Client: What is the starting design, and how does it sit on its target?

Consultant: It is a 94-residue minibinder against the ribosomal processing cysteine protease Prp from Spirochaetaceae.

Target: MIRIVLTFRDSGQLQTLTSRGHANRTTNLPSEACAAVSVLLRTAARLFSHTDGLSIVGKADKPGHLELDVKDVPTQHQEWFRGAVDMLMLGLRDLQEEYPDSIQIRTDVRKR

Starting binder: QSFEEFSNLEERIRAVEEAVKKIKKILKKDDDDDDDDDWFVIYLRAAYKILERLFKHVKKANENKEYSDRKLRYQMRFLFALLKDIVIDFSIFH

In silico complex, binder last:
């Protein structure tokens, strides 16, 4: 089971993203679900880290584990960042529909 | 402002579409092998599926006029980033 948790600020802006687990935990073979999630998350993380002024702290210390913490999104990038997260969510939800037994997605709103 | 930004959105959409077709052809050639449980082949197949599905969503949303020109530009930027990552991975494998 791959567990993805996204936490959003009151504004609707992504604050944190965590991904943990392996879809192929019962076998030694990689799963298509695991590969697809990895592609989306890697592209998103790389794209965010290459955007000047975005303050993001990331950690990918082992296979099947990713953490992103969005500290600050400058005003000039807020619309773009929202759009990129929209694409990421679209892809993740599409994958969950295709692999419902392998992918769990949860979204939370940050408490004040 | 780069000279590459003179390309209009239609040219960008066409470029992604052509890249998707090329990757599809490569994957069909490799799919002729019965033992294709290689992690990298699984990875490329998954990456192609995601790229194709996201591109179709963007095309549909644009055809339905759900995106402003600015929103469409941002979405295509994500698709190009995804495509670039796939191409880089494919190049490293070969």
């Amino acid at each position: 089971m791959i567990r993805i948790v996204l936490t959003f600020r009151d504004s609707g802006q992504l604050q944190t993203l965590t991904s943990r687990g392996h879809a192929n935990r019962t076998t030694n073979l990689p799963s298509e679900a695991c590969a697809a999630v990895s592609v989306l998350l890697r592209t998103a993380a790389r794209l965010f880290s290459h955007t000047d002024g975005l303050s993001i702290v990331g950690k990918a210390d082992k296979p099947g584990h990713l953490e992103l913490d969005v500290k600050d999104v400058p005003t000039q990038h807020q619309e773009w960042f929202r759009g990129a997260v929209d694409m990421l969510m679209l892809g993740l939800r599409d994958l969950q529909e295709e692999y419902p037994d392998s992918i769990q997605i949860r979204t939370d709103v940050r408490k004040r | 402002q780069s000279f590459e930004e003179f390309s209009n959105l239609e040219e960008r959409i066409r470029a992604v579409e052509e890249a998707v077709k090329k990757i599809k052809k490569i994957l069909k050639k490799d799919d002729d092998d019965d033992d294709d449980d290689d992690w990298f082949v699984i990875y490329l197949r998954a990456a192609y599926k995601i790229l194709e599905r996201l591109f179709k969503h963007v095309k549909k949303a644009n055809e339905n006029k759900e995106y402003s020109d600015r929103k469409l530009r941002y979405q295509m930027r994500f698709l190009f980033a995804l495509l670039k990552d796939i191409v880089i991975d494919f190049s490293i494998f070969h």

The binder's second and third helices lie across a helical face of the target, covering nonpolar residues such as Val39, Leu47 and Met87, with salt bridges around the rim. All structures and outcomes here are computed, and none is confirmed by experiment.

Client: What does K49R+F78K do?

Consultant: Predicted binding is sharply reduced, and the mutant has no reliable placement. On the second helix, binder Lys49 pairs with the target's Glu32 and Glu98, which arginine could plausibly do too. On the third, Phe78 nestles among the target's Ala44, Leu47, Ala84 and Met87, so burying a charge there is the likelier problem.

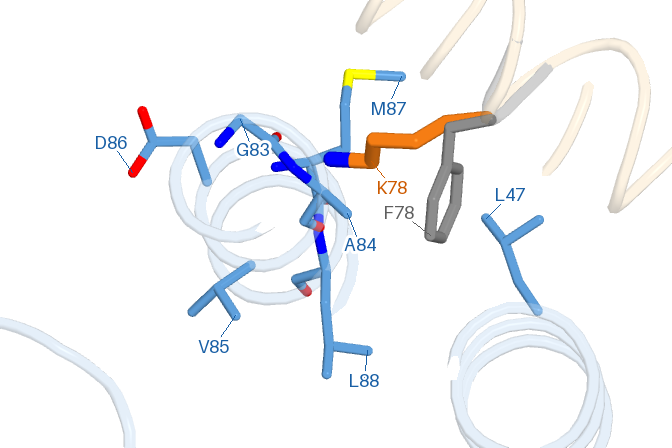
F78K laid onto the earlier pose near target Leu47, Ala84 and Met87, with the old side chain gray, the new one orange and target residues blue. Here and below, any dashes link polar atoms that lie close in one sampled model; the text goes by what most predictions agree on, which may be fewer bonds.

Client: And I42F+R70F?

Consultant: It comes out far behind in the prediction. Binder Ile42, on the second helix, touches the target's Glu32, and phenylalanine spreads onto Pro30 and Ser31 too. On the third helix, Phe70 loses arginine's salt bridge to target Glu79 and finds no lasting partner. Either the bulk or the lost charge could be responsible.

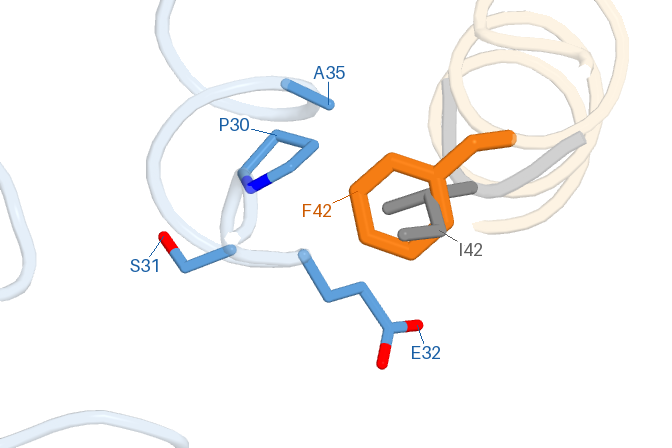
I42F beside target Pro30, Ser31 and Glu32.

Client: What about I42L+R77S?

Consultant: Predicted binding is improved. Binder Leu42 keeps the contact with target Glu32 and adds Ala35. On the third helix, Ser77 rests against the target's Trp80 as arginine does, but adds a hydrogen bond. Both may fit more snugly, and this becomes the best design so far.

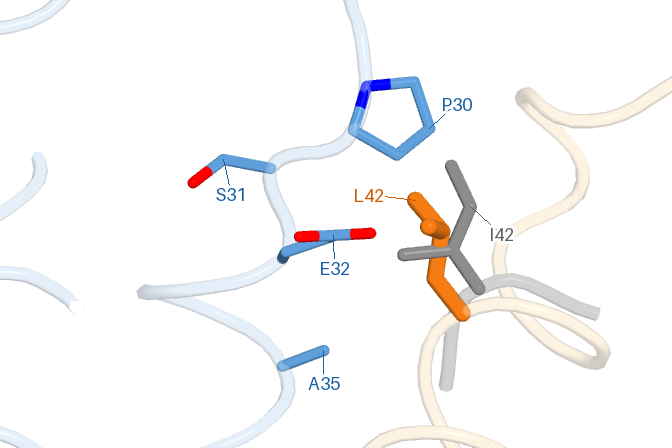
I42L beside target Glu32 and Ala35.

Client: How does Y74D+L79F fare?

Consultant: It is predicted to destabilize the complex. Binder Tyr74, on the third helix, lies against the target's Glu79 and Trp80, while aspartate reaches only Trp80. Position 79 just grazes target Met87 either way, so I suspect the lost ring and the acid placed near Glu79.

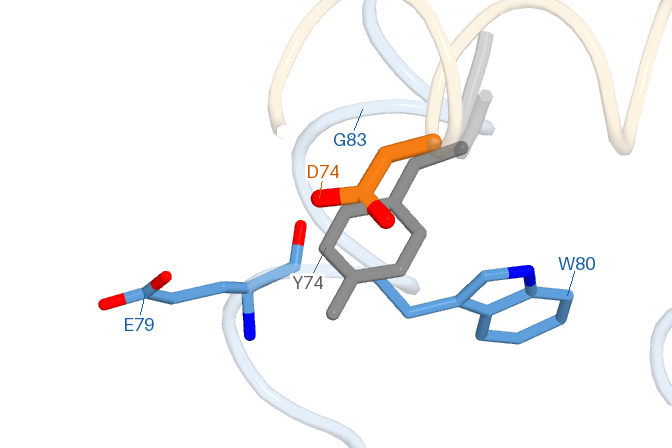
Y74D beside target Glu79 and Trp80.

Client: And R53Q+K71Y?

Consultant: This pair is predicted to be advantageous. Second-helix Gln53 gives up arginine's salt bridge to target Glu98. On the third helix, Lys71 only brushes the target's Asp86, whereas tyrosine hydrogen-bonds to it and covers Glu79, Arg82 and Gly83. Glycine's lack of a side chain probably makes room for the ring. The best design so far now carries both changes.

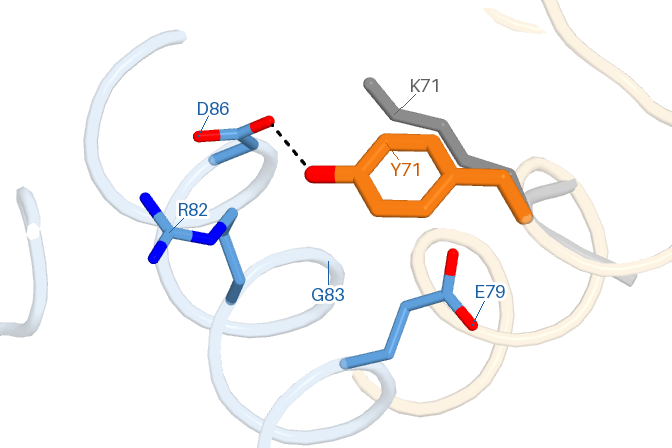
K71Y among target Glu79, Arg82, Gly83 and Asp86.

Client: What happens with Q1N+D85E?

Consultant: Predicted binding is essentially unchanged. The binder's first residue makes no lasting contact either way. Third-helix Asp85 hydrogen-bonds to the target's Thr43 and pairs with Arg46. The longer glutamate keeps both and reaches Arg42, without evident benefit, so neither change is kept.

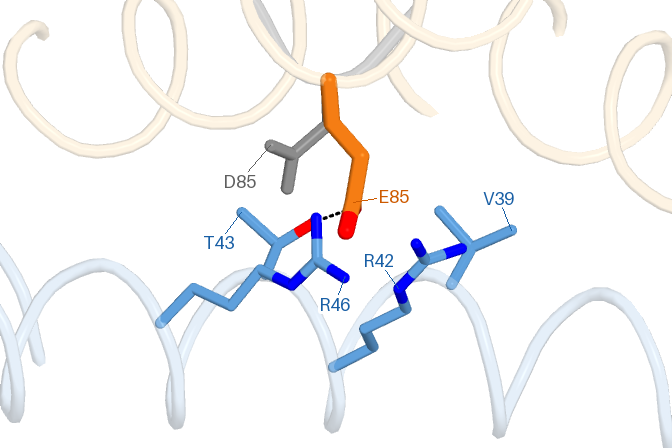
D85E beside target Arg42, Thr43 and Arg46.

Client: And F78S+I88L?

Consultant: Predicted binding is reduced. Binder Phe78 now fills a pocket of target Leu40, Thr43, Ala44, Leu47, Met87 and Leu88, and serine touches only Met87. Position 88, further along the third helix, skims target Arg46 in both forms, so the emptied pocket is the probable cause.

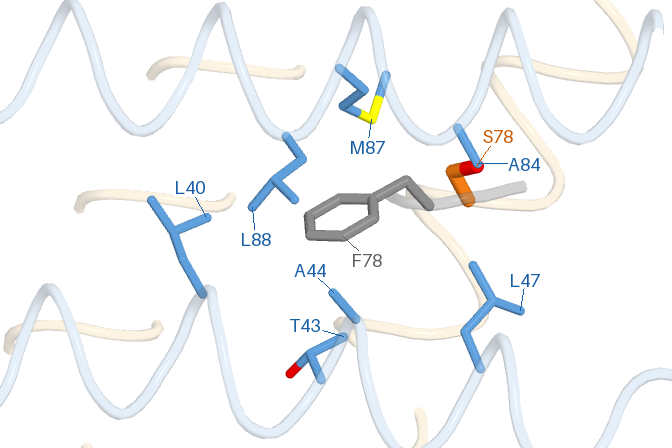
F78S amid target Leu40, Leu47, Met87 and Leu88.

Client: What of Y43V+A81G?

Consultant: The prediction puts it behind. Second-helix Tyr43 lies on the target's Ser38 and Val39 and hydrogen-bonds to Arg42, while valine makes only glancing contacts. Third-helix Gly81 loses alanine's contact with target Leu47, and glycine tends to weaken helices. Either could contribute.

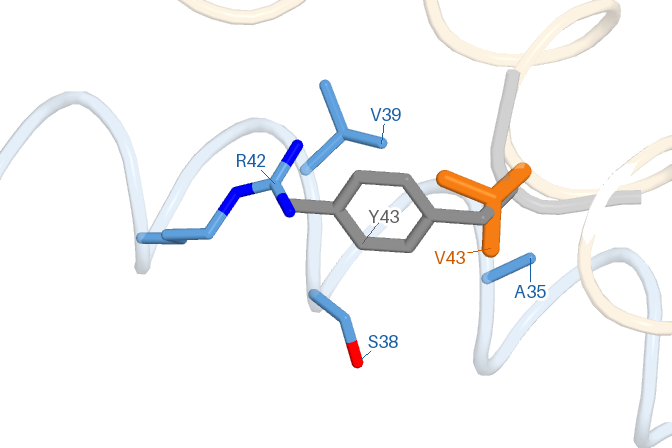
Y43V near target Ser38, Val39 and Arg42.

Client: What does Q53R+D85E give?

Consultant: Predicted binding stays about level. Binder Arg53 restores the salt bridge to target Glu98, and Glu85 pairs with the target's Arg42 and Arg46 but loses the Thr43 hydrogen bond. Exposed salt bridges compete with water, which may explain why they add so little.

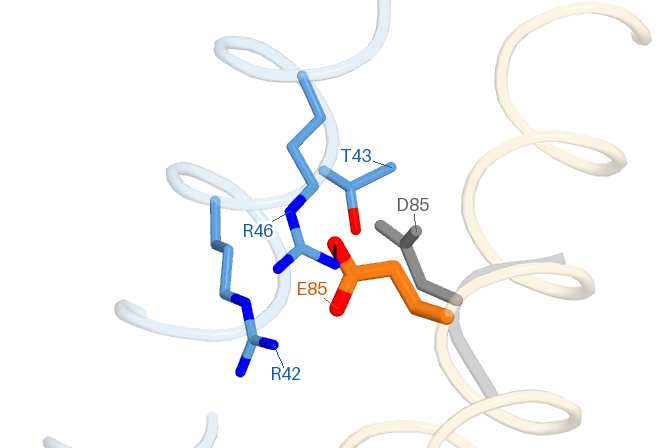
D85E with target Arg42, Thr43 and Arg46.

Client: And Q53R+I88R?

Consultant: Both together are predicted to be tolerated, without a gain. Binder Arg53 again pairs with target Glu98, while Arg88 brings a like charge near target Arg46. Since restoring Arg53 makes little difference in either pairing, Tyr71 probably accounts for the earlier improvement.

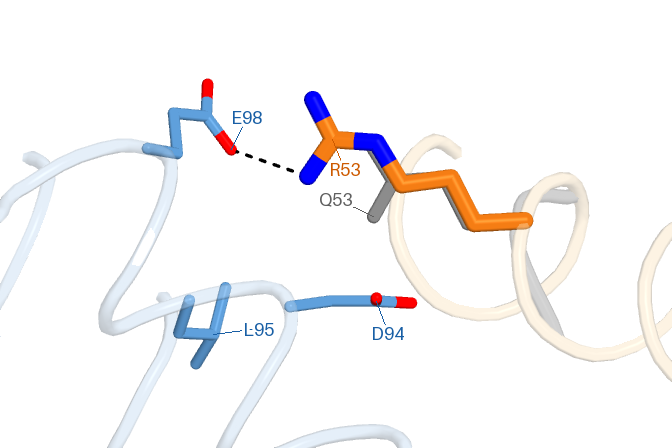
Q53R near target Asp94 and Glu98.

Client: How about Y71F+Q75S?

Consultant: This is predicted to be damaging. Binder Phe71 still covers the target's Arg82 and Gly83 but loses the Asp86 hydrogen bond and the Glu79 contact. One turn along, Ser75 keeps glutamine's contacts with target Gly83 and Met87 and adds a hydrogen bond to the Gly83 backbone. That points to tyrosine's hydroxyl, though it is not isolated.

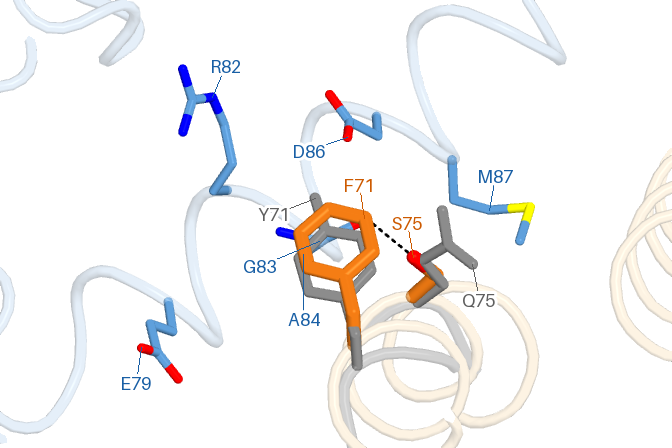
Y71F+Q75S beside target Arg82, Gly83, Asp86 and Met87.

Client: And A47V+D85S?

Consultant: It falls behind in the prediction. Second-helix Val47 meets target Val39 as alanine does, but nearby binder Tyr43 slips off Ser38 and Val39, suggesting crowding. Binder Ser85 hydrogen-bonds to the target's Thr43 and Arg46, yet lacks the charge for a salt bridge.

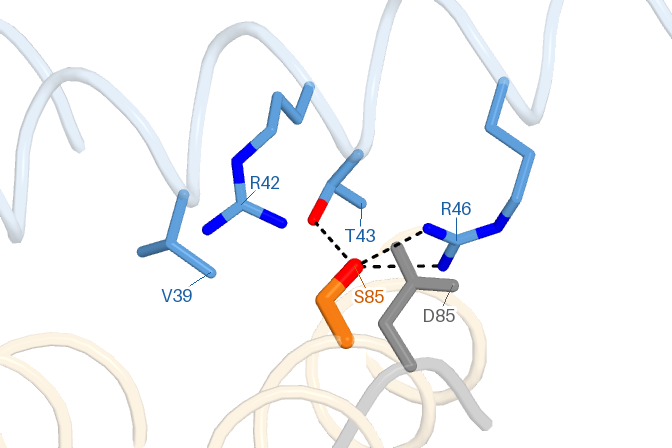
D85S beside target Thr43 and Arg46.

Client: What does L54E+V58L do?

Consultant: It is predicted to destabilize the complex severely, leaving no trustworthy binding position. On the second helix, Leu54 covers the target's Met87 and Leu90, and Val58 also touches Met87. A charge on that greasy patch seems the greater offence, though the larger Leu58 may contribute.

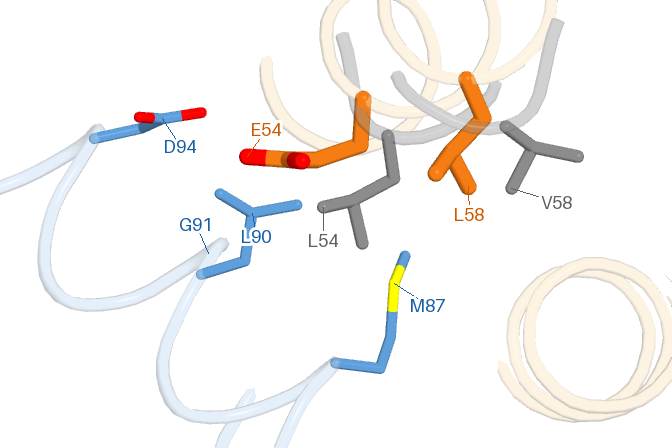
L54E+V58L near target Met87 and Leu90.

Client: And Y43V+D85E?

Consultant: Predicted binding hardly moves. Binder Val43 keeps target Val39 but loses Ser38 and the Arg42 hydrogen bond, while Glu85 pairs with both Arg42 and Arg46. Either glutamate compensates, or Tyr43 is dispensable and A81G explains the earlier setback.

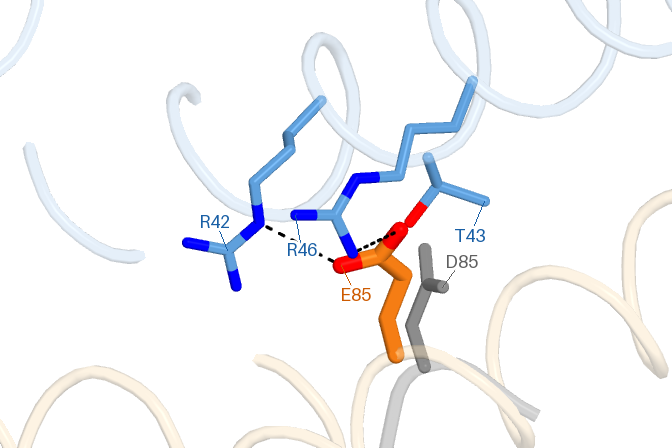
D85E near target Arg42, Thr43 and Arg46.

Client: What about Y74E+I88L?

Consultant: Predicted binding is reduced. Binder Glu74 touches target Glu79 and Trp80 just as tyrosine does, and Leu88 stays marginal, so these contacts alone don't explain it. As with aspartate, an acid may be a poor substitute for a ring beside Glu79, though I88L is not cleared.

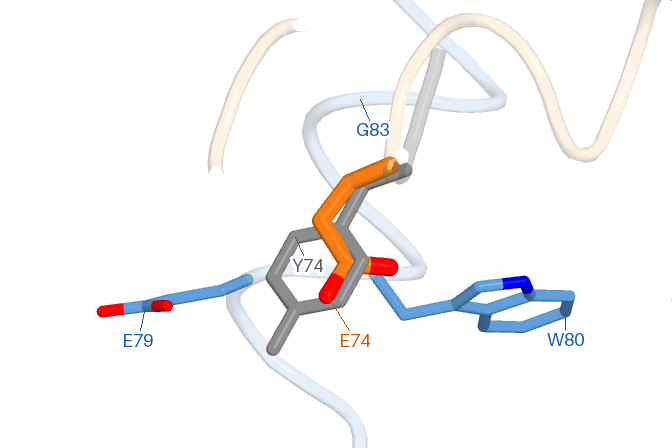
Y74E beside target Glu79 and Trp80.

Client: And A46L+A47M?

Consultant: The prediction places it far behind. These second-helix alanines sit close against the target's Ala35, Ala36 and Val39. Leu46 reaches out to target Leu95, Glu98 and Tyr99, Met47 shifts from Val39 to Ala36, and binder Tyr43 loses its hydrogen bond to Arg42. Despite the added contacts, the bulk appears to push the helix out of place.

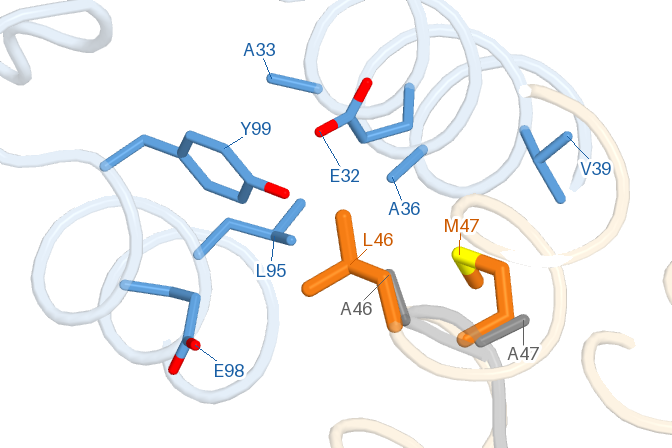
A46L+A47M, with the old binder laid onto the new pose, near target Ala36, Val39 and Leu95.

Client: How does H57Y+D89A fare?

Consultant: It is predicted to be tolerated, with no advantage. On the second helix, Tyr57 keeps histidine's contact with target Leu90 and trades the Asp94 hydrogen bond for contact with Met87. On the third, Ala89 drops the salt bridge to target Arg42. Those polar links may be minor, or the new packing may offset them.

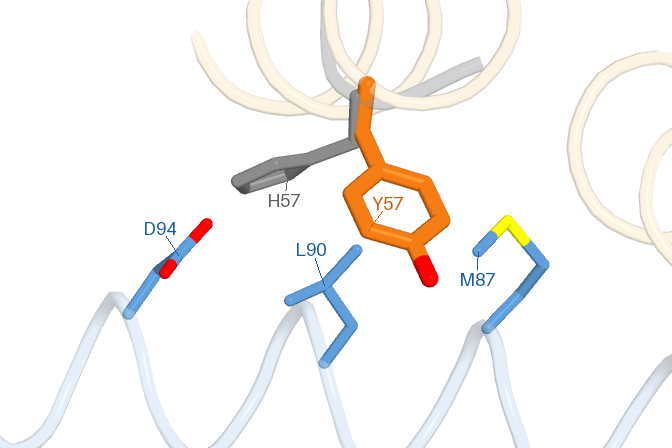
H57Y beside target Met87, Leu90 and Asp94.

Client: And K49Y+L82W?

Consultant: Predicted binding is greatly reduced. Binder Tyr49 swaps the salt bridge to target Glu98 for a hydrogen bond and also touches Leu95. Third-helix Leu82 only grazes the target's Val39 and Thr43, whereas tryptophan presses against both and Leu40, which binder Phe78 no longer reaches. Crowding, the lost charge or both may be to blame.

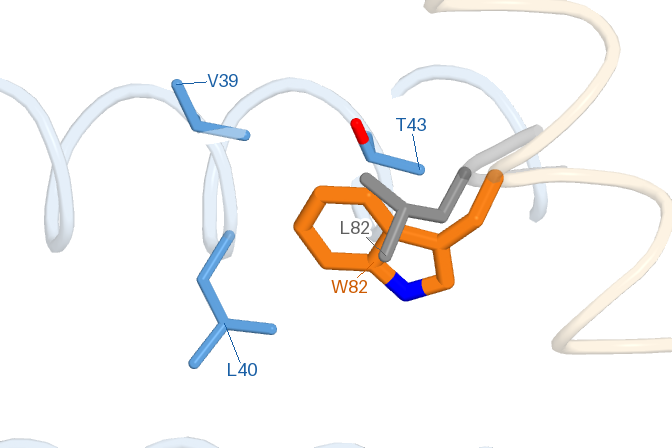
L82W against target Val39, Leu40 and Thr43.

Client: Which design is best overall?

Consultant: The one carrying I42L+R53Q+K71Y+R77S, which comes out far ahead of the start in the prediction, with a confidently modelled interface.

Final binder: QSFEEFSNLEERIRAVEEAVKKIKKILKKDDDDDDDDDWFVLYLRAAYKILEQLFKHVKKANENKEYSDRYLRYQMSFLFALLKDIVIDFSIFH

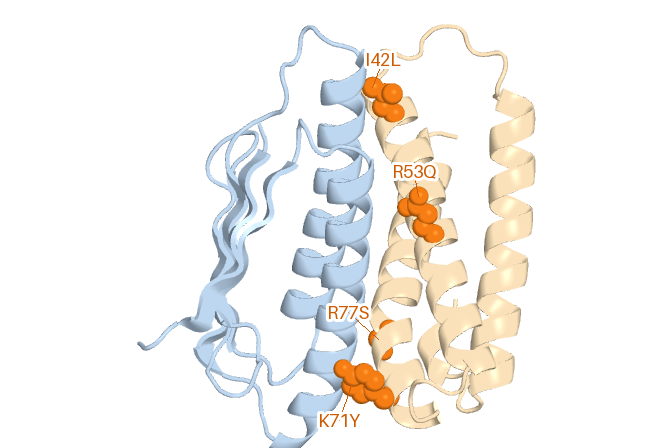
The final complex, with the target pale blue, the binder pale orange and the changed side chains as orange spheres.

Client: So what does this target want from a binder?

Consultant: Because the changes come in pairs, individual preferences are inferences. The predictions favor a nonpolar core, with binder Phe78 in the pocket by the target's Leu47 and Met87, and binder Ile50, Leu54 and Val58 on the adjoining surface. They favor tyrosine at binder position 71, bonded to target Asp86, a ring at 74 against Trp80, and either acid at 85 facing Arg46. Leu42 and Ser77 help as a pair, and alanines suit the close fit at 46, 47 and 81. Binder positions 53, 57 and 89 look more forgiving.

The predictions disfavor charges at binder positions 54 and 78, a small polar residue at 78, acids at 74, and added bulk at 46, 47 or 82, even when it creates more contacts.